# Nanobody mutations against guanyl-specific ribonuclease St

The target was guanyl-specific ribonuclease St from Saccharopolyspora erythraea.

Target sequence: EAPCGDTSGFEQVRLADLPPEATDTYELIEKGGPYPYPEDGTVFENREGILPDCAEGYYHEYTVKTPSGDDRGARRFVVGDGGEYFYTEDHYESFRLTIVN

Starting nanobody, numbered sequentially along its chain: EVQLLESGGGEVQPGGSLRLSCAASGFTSGLLLLSWYRQAPGKQREWVSTIIRSGITYYAESVKGRFTISRDNAKNTLYLQMSSLRAEDTAVYYCAKTVYGVDVDGNLVLTAEYWGQGTLVTVKP

Folding the sequences together gives this model.
């Protein structure tokens, strides 16, 4: 069970089934950077409440690169202090909970 | 490569105290979730305690009030301070880096991605 909120309502996806850039970003997050974008590692406020409602500063956002683009694209991990990796490919409009194994 | 190495196990009398350490290497500061597990002879490995990077702690009911988990992020070291030890605390204690995974029934659970080798704690009868 997550330390903060109920994740049971989220579709699950294995890390290995996401684009390979998601694994690259996972590995950067696990080692603490360095990150390619200044926005990486900043607090995600969860203003729309799509993720479980947790304490201020519980979620941090990280860019998952989209190949062939010069900008950040729409792919992100939002990572909770409890170790939840939420993946979005639509710029925070929906999330799937990432399973690492 | 992640490596976890436990130390500090030994023999203690009932009611005694012991402090376990786990040195984590292969990361700089990326460990979000660190846990202690234990396995008594003939039993399944059981979760003991978890600490997240920000310092919030969680405990199994059987150890609550007696054990304290802590971490030193600068040293990448996890600790378990054990007090009021009882015979049923006798076990090999394992440090683990935990992640979300699924159990054999398909349920979402925290599971260990990496394990240490274990350190034996014996509480004498």
């Amino acid at each position: 069970e997550a330390p903060c909120g109920d994740t049971s309502g989220f579709e699950q996806v294995r890390l290995a089934d996401l684009p390979p850039e998601a694994t690259d970003t996972y590995e950067l997050i696990e080692k603490g950077g360095p990150y390619p974008y200044p926005e990486d590692g900043t607090v995600f406020e969860n203003r729309e409440g799509i993720l479980p409602d947790c304490a201020e500063g519980y979620y941090h956002e990280y860019t998952v690169k989209t190949p062939s683009g010069d900008d950040r694209g729409a792919r992100r991990f939002v990572v909770g202090d409890g170790g939840e990796y939420f993946y979005t490919e639509d710029h925070y409009e929906s999330f799937r909970l990432t399973i690492v194994n | 490569e992640v490596q976890l190495l436990e130390s500090g196990g030994g023999e203690v009398q009932p009611g005694g105290s012991l402090r376990l350490s786990c040195a984590a290497s292969g990361f700089t500061s990326g460990l979000l979730l660190l846990s202690w597990y234990r396995q008594a002879p003939g039993k399944q490995r059981e979760w003991v305690s978890t600490i997240i990077r920000s310092g919030i702690t969680y405990y199994a009911e059987s150890v609550k009030g007696r054990f304290t988990i802590s971490r030193d992020n600068a040293k990448n070291t996890l600790y378990l301070q054990m007090s009021s030890l009882r015979a049923e605390d006798t076990a090999v204690y394992y440090c683990a880096k935990t992640v979300y995974g699924v159990d054999v029934d398909g349920n979402l659970v925290l599971t260990a991605e990496y394990w240490g080798q274990g350190t034996l704690v014996t509480v004498k009868p």

All structures and binding changes were computational predictions, not measurements.

## Phe27Thr + Tyr100Thr + Glu113Val

In the starting nanobody, Phe27 packed against target Glu30, and Glu113 hydrogen-bonded to target Tyr26. Tyr100 lay on target Gly83 and Glu84, its backbone hydrogen-bonded to that of target Val100. The candidate was predicted to bind far more weakly. It had no reliable pose, perhaps because small side chains could not replace the lost rings and hydrogen bond.

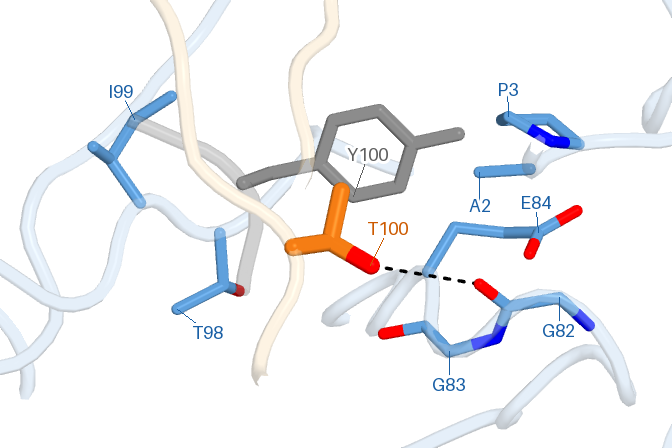
Tyr100Thr is shown with the old side chain gray, the new one orange and target residues, including Gly83 and Glu84, blue. Each close-up shows one of several predicted models, with close polar atoms joined by dashes; only those that persist from model to model count as bonds in the text.

## Phe27Thr + Val99Tyr + Leu108Asn

Phe27, Val99 and Leu108 contacted target Glu30, Val100 and Leu97, respectively. The predicted effect was strongly negative. The binding geometry was uncertain, but a bulky tyrosine and a polar asparagine may have suited these aliphatic contacts poorly.

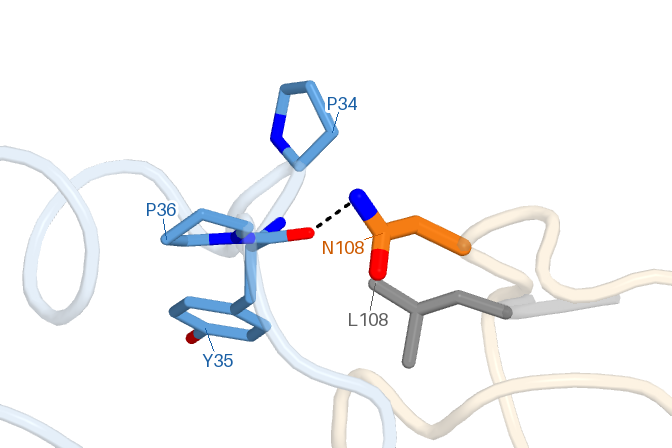
Leu108Asn appears near target Pro34, Tyr35 and Pro36, with the old binder overlaid on the new pose.

## Leu33Gln + Glu113Val

Leu33 covered target Gly82 and Gly83, while Glu113 bonded to target Tyr26. Replacing both was predicted to destabilize the complex greatly. No dependable pose emerged. Glutamine is costlier to bury than leucine, and valine lacks a hydrogen-bonding side chain, so either could have contributed.

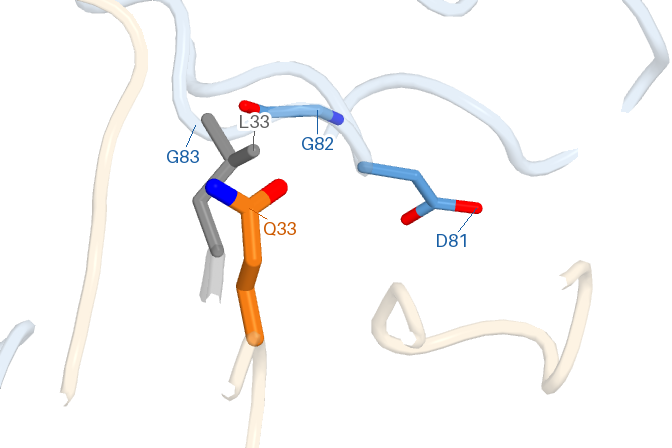
Leu33Gln is shown beside target Asp81, Gly82 and Gly83.

## Gly30Tyr + Leu32Asn

Binder Gly30 grazed target Ile29, Glu30 and Gly32, and Leu32 rested on target Val79, Gly83 and Tyr85. Predicted binding was essentially unchanged, so the starting design remained the current lead. Tyr30 found no lasting partner, while binder Asn32 and Thr28 gained hydrogen bonds to the backbone of target Glu30, possibly offsetting the lost packing.

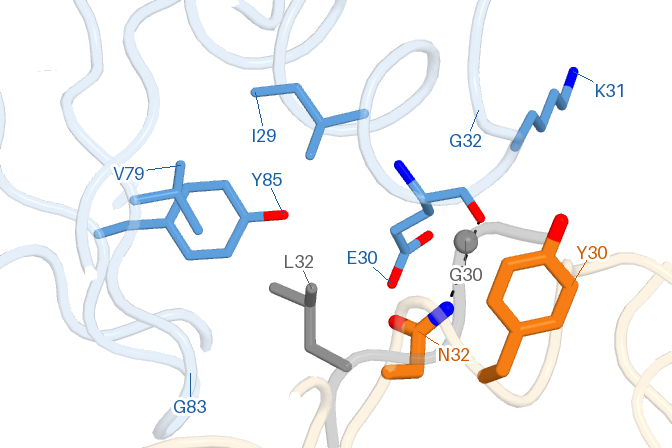
Gly30Tyr + Leu32Asn is shown with target Ile29, Glu30, Val79 and Tyr85.

## Ile52Arg + Tyr100Phe + Leu108Pro

Ile52 sat against target Asp81 and Gly82, Tyr100 against target Gly83 and Glu84, and Leu108 against target Leu97. The mutations were predicted to diminish binding. New contacts could not be assigned, although arginine may have fitted poorly or proline may have distorted CDR3.

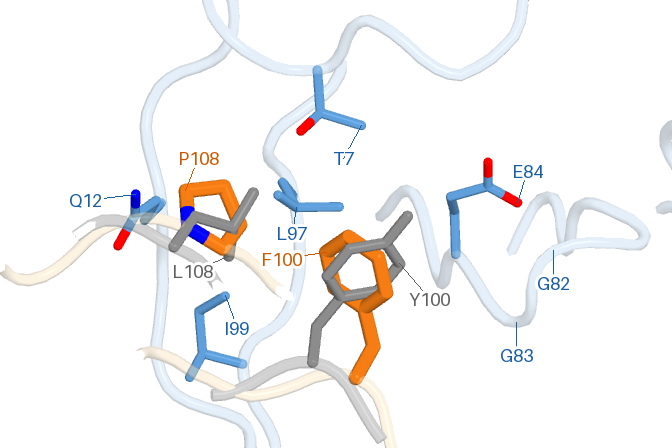
Tyr100Phe + Leu108Pro is shown with target Gln12, Gly83, Glu84 and Leu97.

## Phe27Trp + Leu32Thr + Tyr100Thr

Phe27 touched target Glu30, while Leu32 and Tyr100 packed around target Gly83. This combination was predicted to be very harmful. The nanobody could not be placed reliably, conceivably because the threonines left that surface poorly covered.

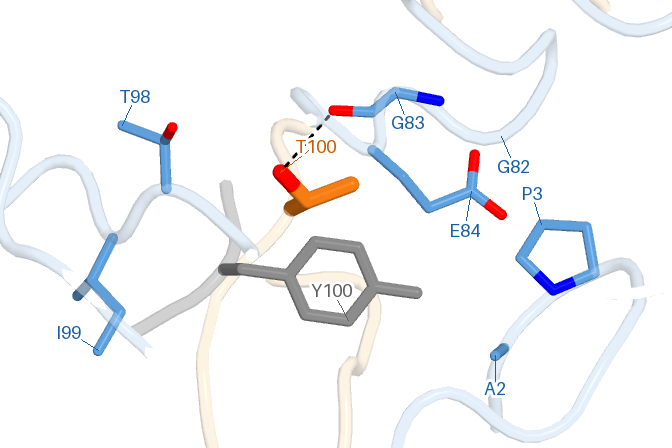
Tyr100Thr is shown near target Gly82, Gly83 and Glu84.

## Ile52Asn + Tyr100His + Glu113Val

Ile52 and Tyr100 lay along the target stretch from Asp81 to Glu84, and Glu113 bonded to target Tyr26. The predicted effect was probably negative. With the pose unresolved, reduced nonpolar packing and a missing hydrogen bond were only tentative explanations.

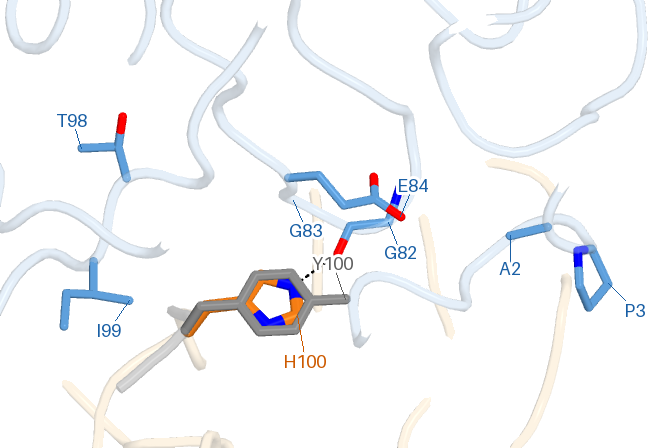
Tyr100His is shown near target Gly83, Glu84 and Ile99.

## Leu31Asn + Gly101Thr

Leu31 brushed target Glu30, and Gly101 lightly touched target Ile99, Val100 and Asn101. Much weaker binding was predicted. The model settled on no clear pose; one possibility was that binder position 101 needed glycine's small size or backbone freedom.

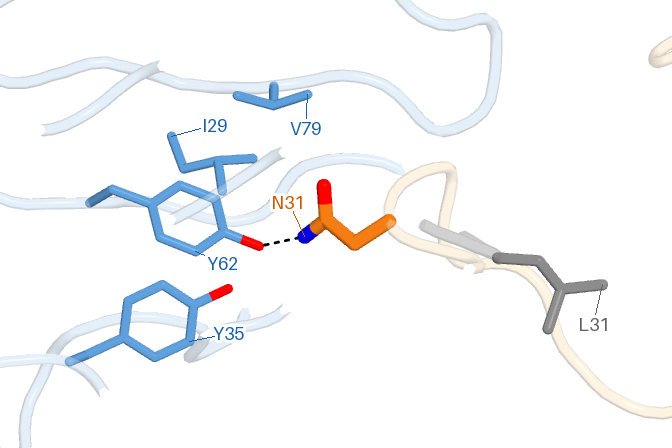
Leu31Asn appears near target Ile29, Tyr35 and Tyr62, with the old binder overlaid on the new pose.

## Ile52Tyr + Lys97Leu

Ile52 contacted target Asp81 and Gly82, and Lys97 formed a salt bridge with target Glu30. The pair was predicted to diminish binding sharply. The resulting pose was unreliable. Losing the charge partner of this helix glutamate was a plausible cause, though the larger tyrosine could also have interfered.

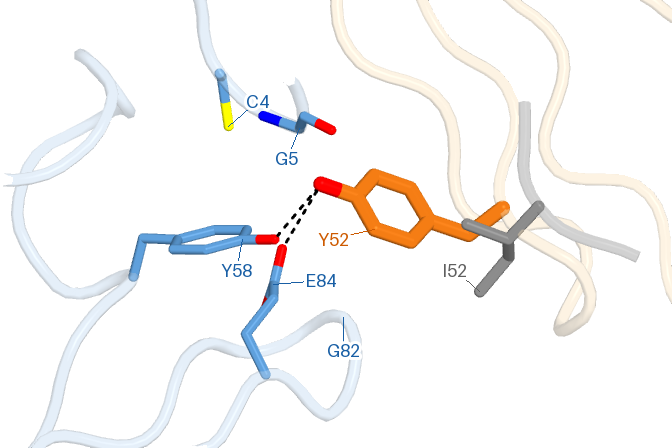
Ile52Tyr appears near target Tyr58, Gly82 and Glu84, with the old binder overlaid on the new pose.

## Phe27Lys + Leu31Ser + Gly101Ile

Phe27 and, marginally, Leu31 touched target Glu30, while Gly101 skimmed the target's C-terminus. The mutations were predicted to be severely destabilizing. No trustworthy pose showed lysine pairing with the glutamate, and isoleucine may have crowded the C-terminus.

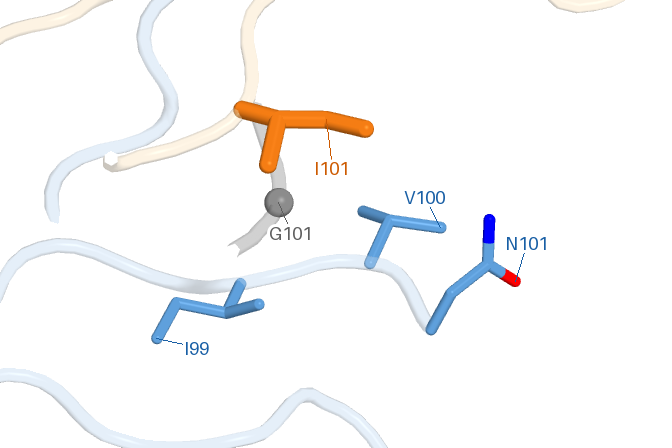
Gly101Ile is shown beside target Ile99, Val100 and Asn101.

## Gly30Arg + Leu34Met + Val99Ile

Binder Gly30 grazed the target around Glu30, Leu34 had no persistent contact, and Val99 met target Val100. The candidate was predicted to bind much more weakly. Its placement was uncertain, and the contacts did not explain so large a loss.

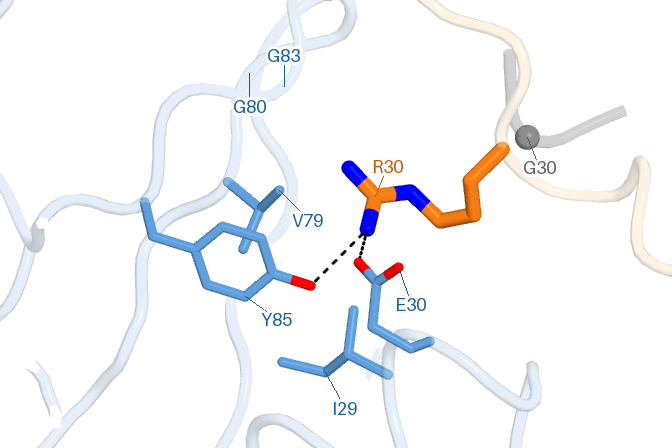
Gly30Arg appears near target Ile29, Glu30 and Val79, with the old binder overlaid on the new pose.

## Leu31Phe + Leu32Asn

Leu31 made only glancing contact with target Glu30, whereas Leu32 packed against target Val79, Gly83 and Tyr85. The pair was predicted to boost binding, and this candidate became the current lead.

Phe31 lay on target Gly32, and binder Asn32 and Thr28 again hydrogen-bonded to the backbone of target Glu30. Binder Arg53 also gained a hydrogen bond to target Tyr62. Glycine leaves its backbone accessible to a flat ring, which may have complemented these bonds. Leu32Asn had been neutral alongside Gly30Tyr, suggesting a role for Phe31, but neither mutation was tested alone.

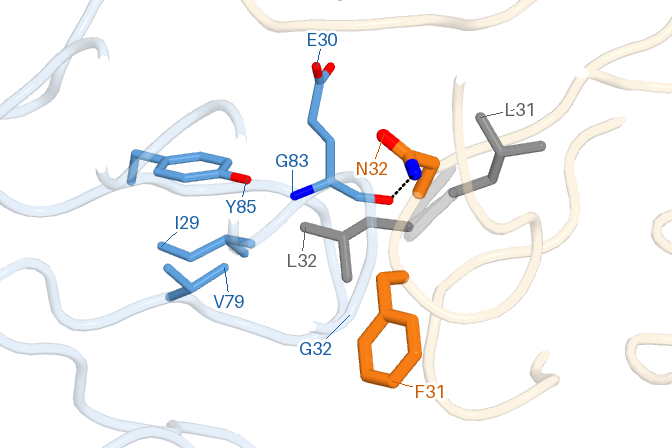
Leu31Phe + Leu32Asn is shown with target Glu30, Gly32, Val79 and Tyr85.

## Thr28Glu + Ser54Arg

Thr28 hydrogen-bonded to the backbones of target Glu30 and Lys31, and Ser54 touched target Asp81. Relative to the current lead, the predicted effect was negative.

Arg54 formed a salt bridge with target Asp81 and contacted target His60, but Glu28 scarcely reached target Lys31. The pose shifted, rearranging the hydrogen bonds around target Glu30 and separating binder Phe31 and Leu33 from target Gly32 and Gly82, respectively. Disturbing CDR1 apparently cost more than the salt bridge returned.

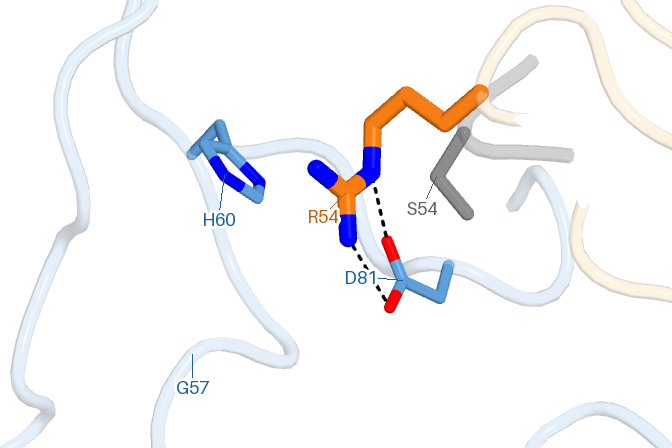
Ser54Arg appears near target His60 and Asp81, with the old binder overlaid on the new pose.

## Val104Asp + Leu110Pro

Val104 had no stable target partner, and Leu110 just reached target Gly82. The substitutions were predicted to be highly harmful and left the pose undefined. Direct contacts offered little explanation, although proline or the added charge might have reshaped CDR3.

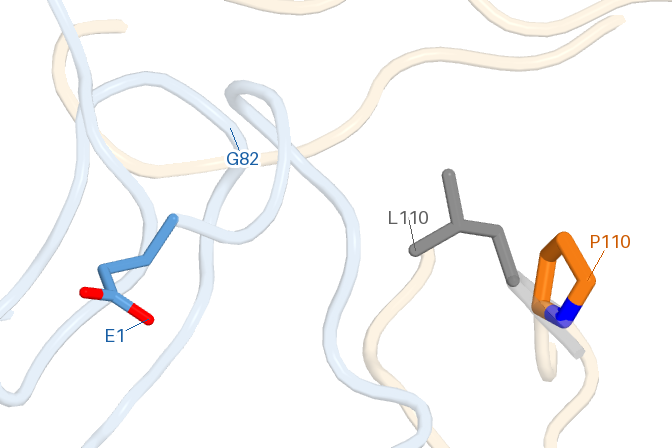
Leu110Pro is shown with target Glu1 and Gly82.

## Tyr100Phe + Val102Leu + Leu108Val

Tyr100 covered target Gly83 and Glu84, Val102 grazed target Arg14, and Leu108 met target Leu97. This candidate was predicted to bind far more tightly and became the current lead.

Phe100 kept the tyrosine's packing and backbone bond to target Val100, and also reached target Leu97. Leu102 engaged target Ile99, Val108 contacted target Gln12 and Leu97, and binder Phe27 regained its packing against target Glu30. Together, the mutations probably fitted CDR3 more closely to the target's hydrophobic strand. The earlier loss with Tyr100Phe may therefore have reflected its accompanying mutations.

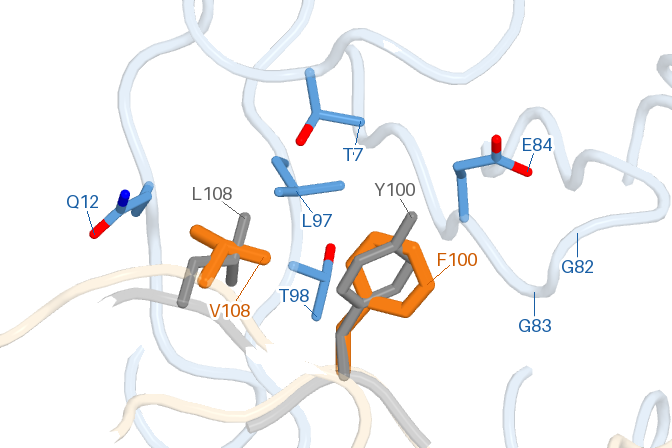
Tyr100Phe + Leu108Val is shown with target Gln12, Gly83, Glu84 and Leu97.

## Gly101Leu + Glu113Asn

Gly101 lightly touched target Ile99 and Asn101. Glu113 bonded to target Tyr26 but sat near the like charge of target Glu30. The mutations were predicted to destabilize the complex markedly. No reliable pose remained, suggesting that crowding or a disrupted hydrogen bond outweighed any relief of repulsion.

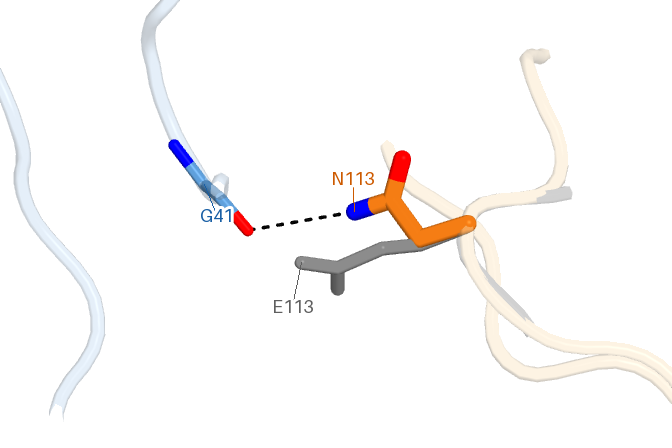
Glu113Asn appears near target Gly41, with the old binder overlaid on the new pose.

## Gly30Arg + Ser54Asn + Gly101Leu

Binder Gly30 had no consistent contact, Ser54 rested on target Asp81, and Gly101 bordered target Ile99 and Asn101. A large negative effect was predicted. New contacts were indeterminate, but both glycine replacements had appeared in earlier losses, and either might have strained its loop.

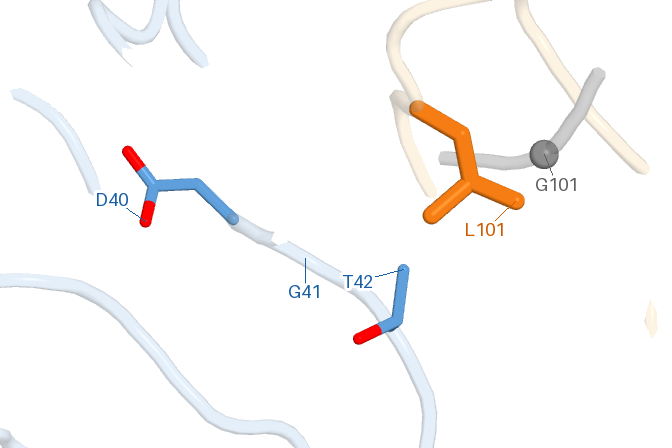
Gly101Leu appears near target Asp40, Gly41 and Thr42, with the old binder overlaid on the new pose.

## Gly101Leu + Ala112Pro + Glu113Asn

Gly101 skimmed the target's C-terminus, Ala112 lacked a regular partner, and Glu113 bonded to target Tyr26. Binding was predicted to be far weaker. The pose was again unresolved, and adding proline evidently did not rescue the other two mutations.

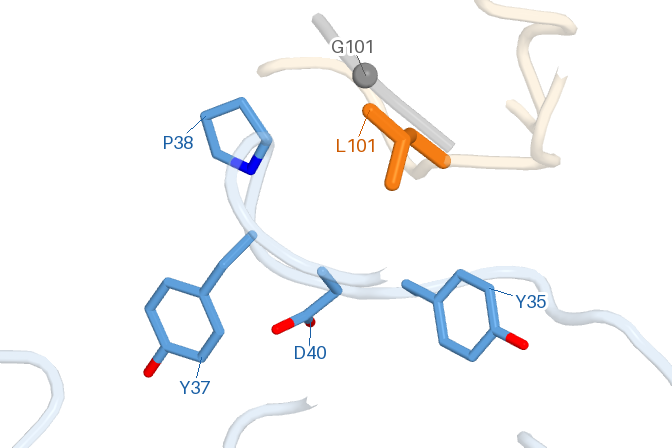
Gly101Leu appears near target Tyr35, Tyr37 and Asp40, with the old binder overlaid on the new pose.

## Ser29Ile + Asn107Arg + Thr111Ala

Ser29 and Asn107 made no sustained target contact, and Thr111 only brushed target Asn101. The mutations were predicted to be helpful and were retained. None of the new side chains engaged the target steadily, so the contacts did not explain the gain.

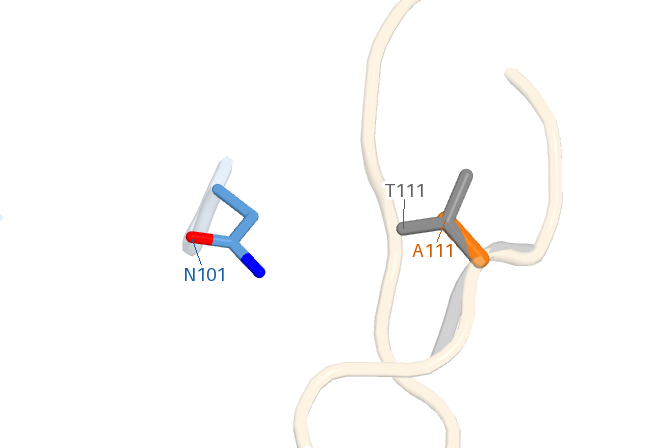
Thr111Ala is shown beside target Asn101.

## Ser29Ile + Leu31Phe + Leu32Asn + Tyr100Phe + Val102Leu + Asn107Arg + Leu108Val + Thr111Ala

The best design carried these mutations and was predicted to bind far more tightly than the starting nanobody, with a confidently modelled interface.

Final sequence: EVQLLESGGGEVQPGGSLRLSCAASGFTIGFNLLSWYRQAPGKQREWVSTIIRSGITYYAESVKGRFTISRDNAKNTLYLQMSSLRAEDTAVYYCAKTVFGLDVDGRVVLAAEYWGQGTLVTVKP

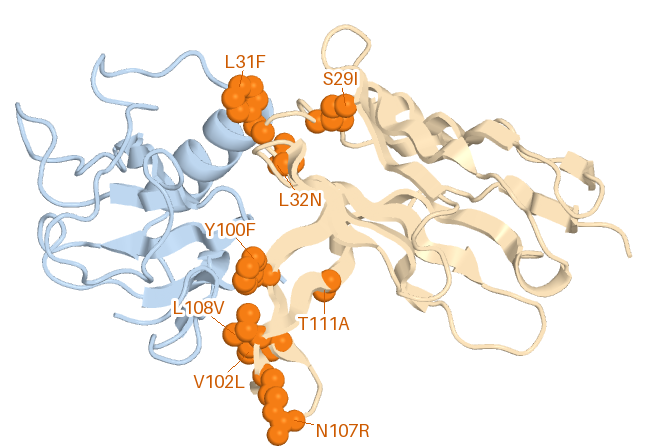
The final complex is shown with the target pale blue, the binder pale orange and mutated side chains as orange spheres.

The predictions favored nonpolar CDR3 side chains along the target segment from Leu97 to Val100: binder Val99, Phe100, Leu102 and Val108, with the ring also covering target Gly83 and Glu84. Around the end of the target helix, they favored aromatic packing from binder Phe27 and Phe31, and small polar Thr28 and Asn32 bonding to the target backbone. Binder Lys97 supplied a positive charge for target Glu30, while Glu113 and Arg53 hydrogen-bonded to target Tyr26 and Tyr62, respectively. The binder's aliphatic Leu33 and Ile52 covered the target turn around Gly82.

The predictions disfavored candidates that replaced binder Gly101, Phe27, Ile52 or Glu113, put threonine at position 100, or introduced proline into CDR3, although each such change was tested only alongside others. They also argued against gaining a salt bridge at the expense of the CDR1 fit.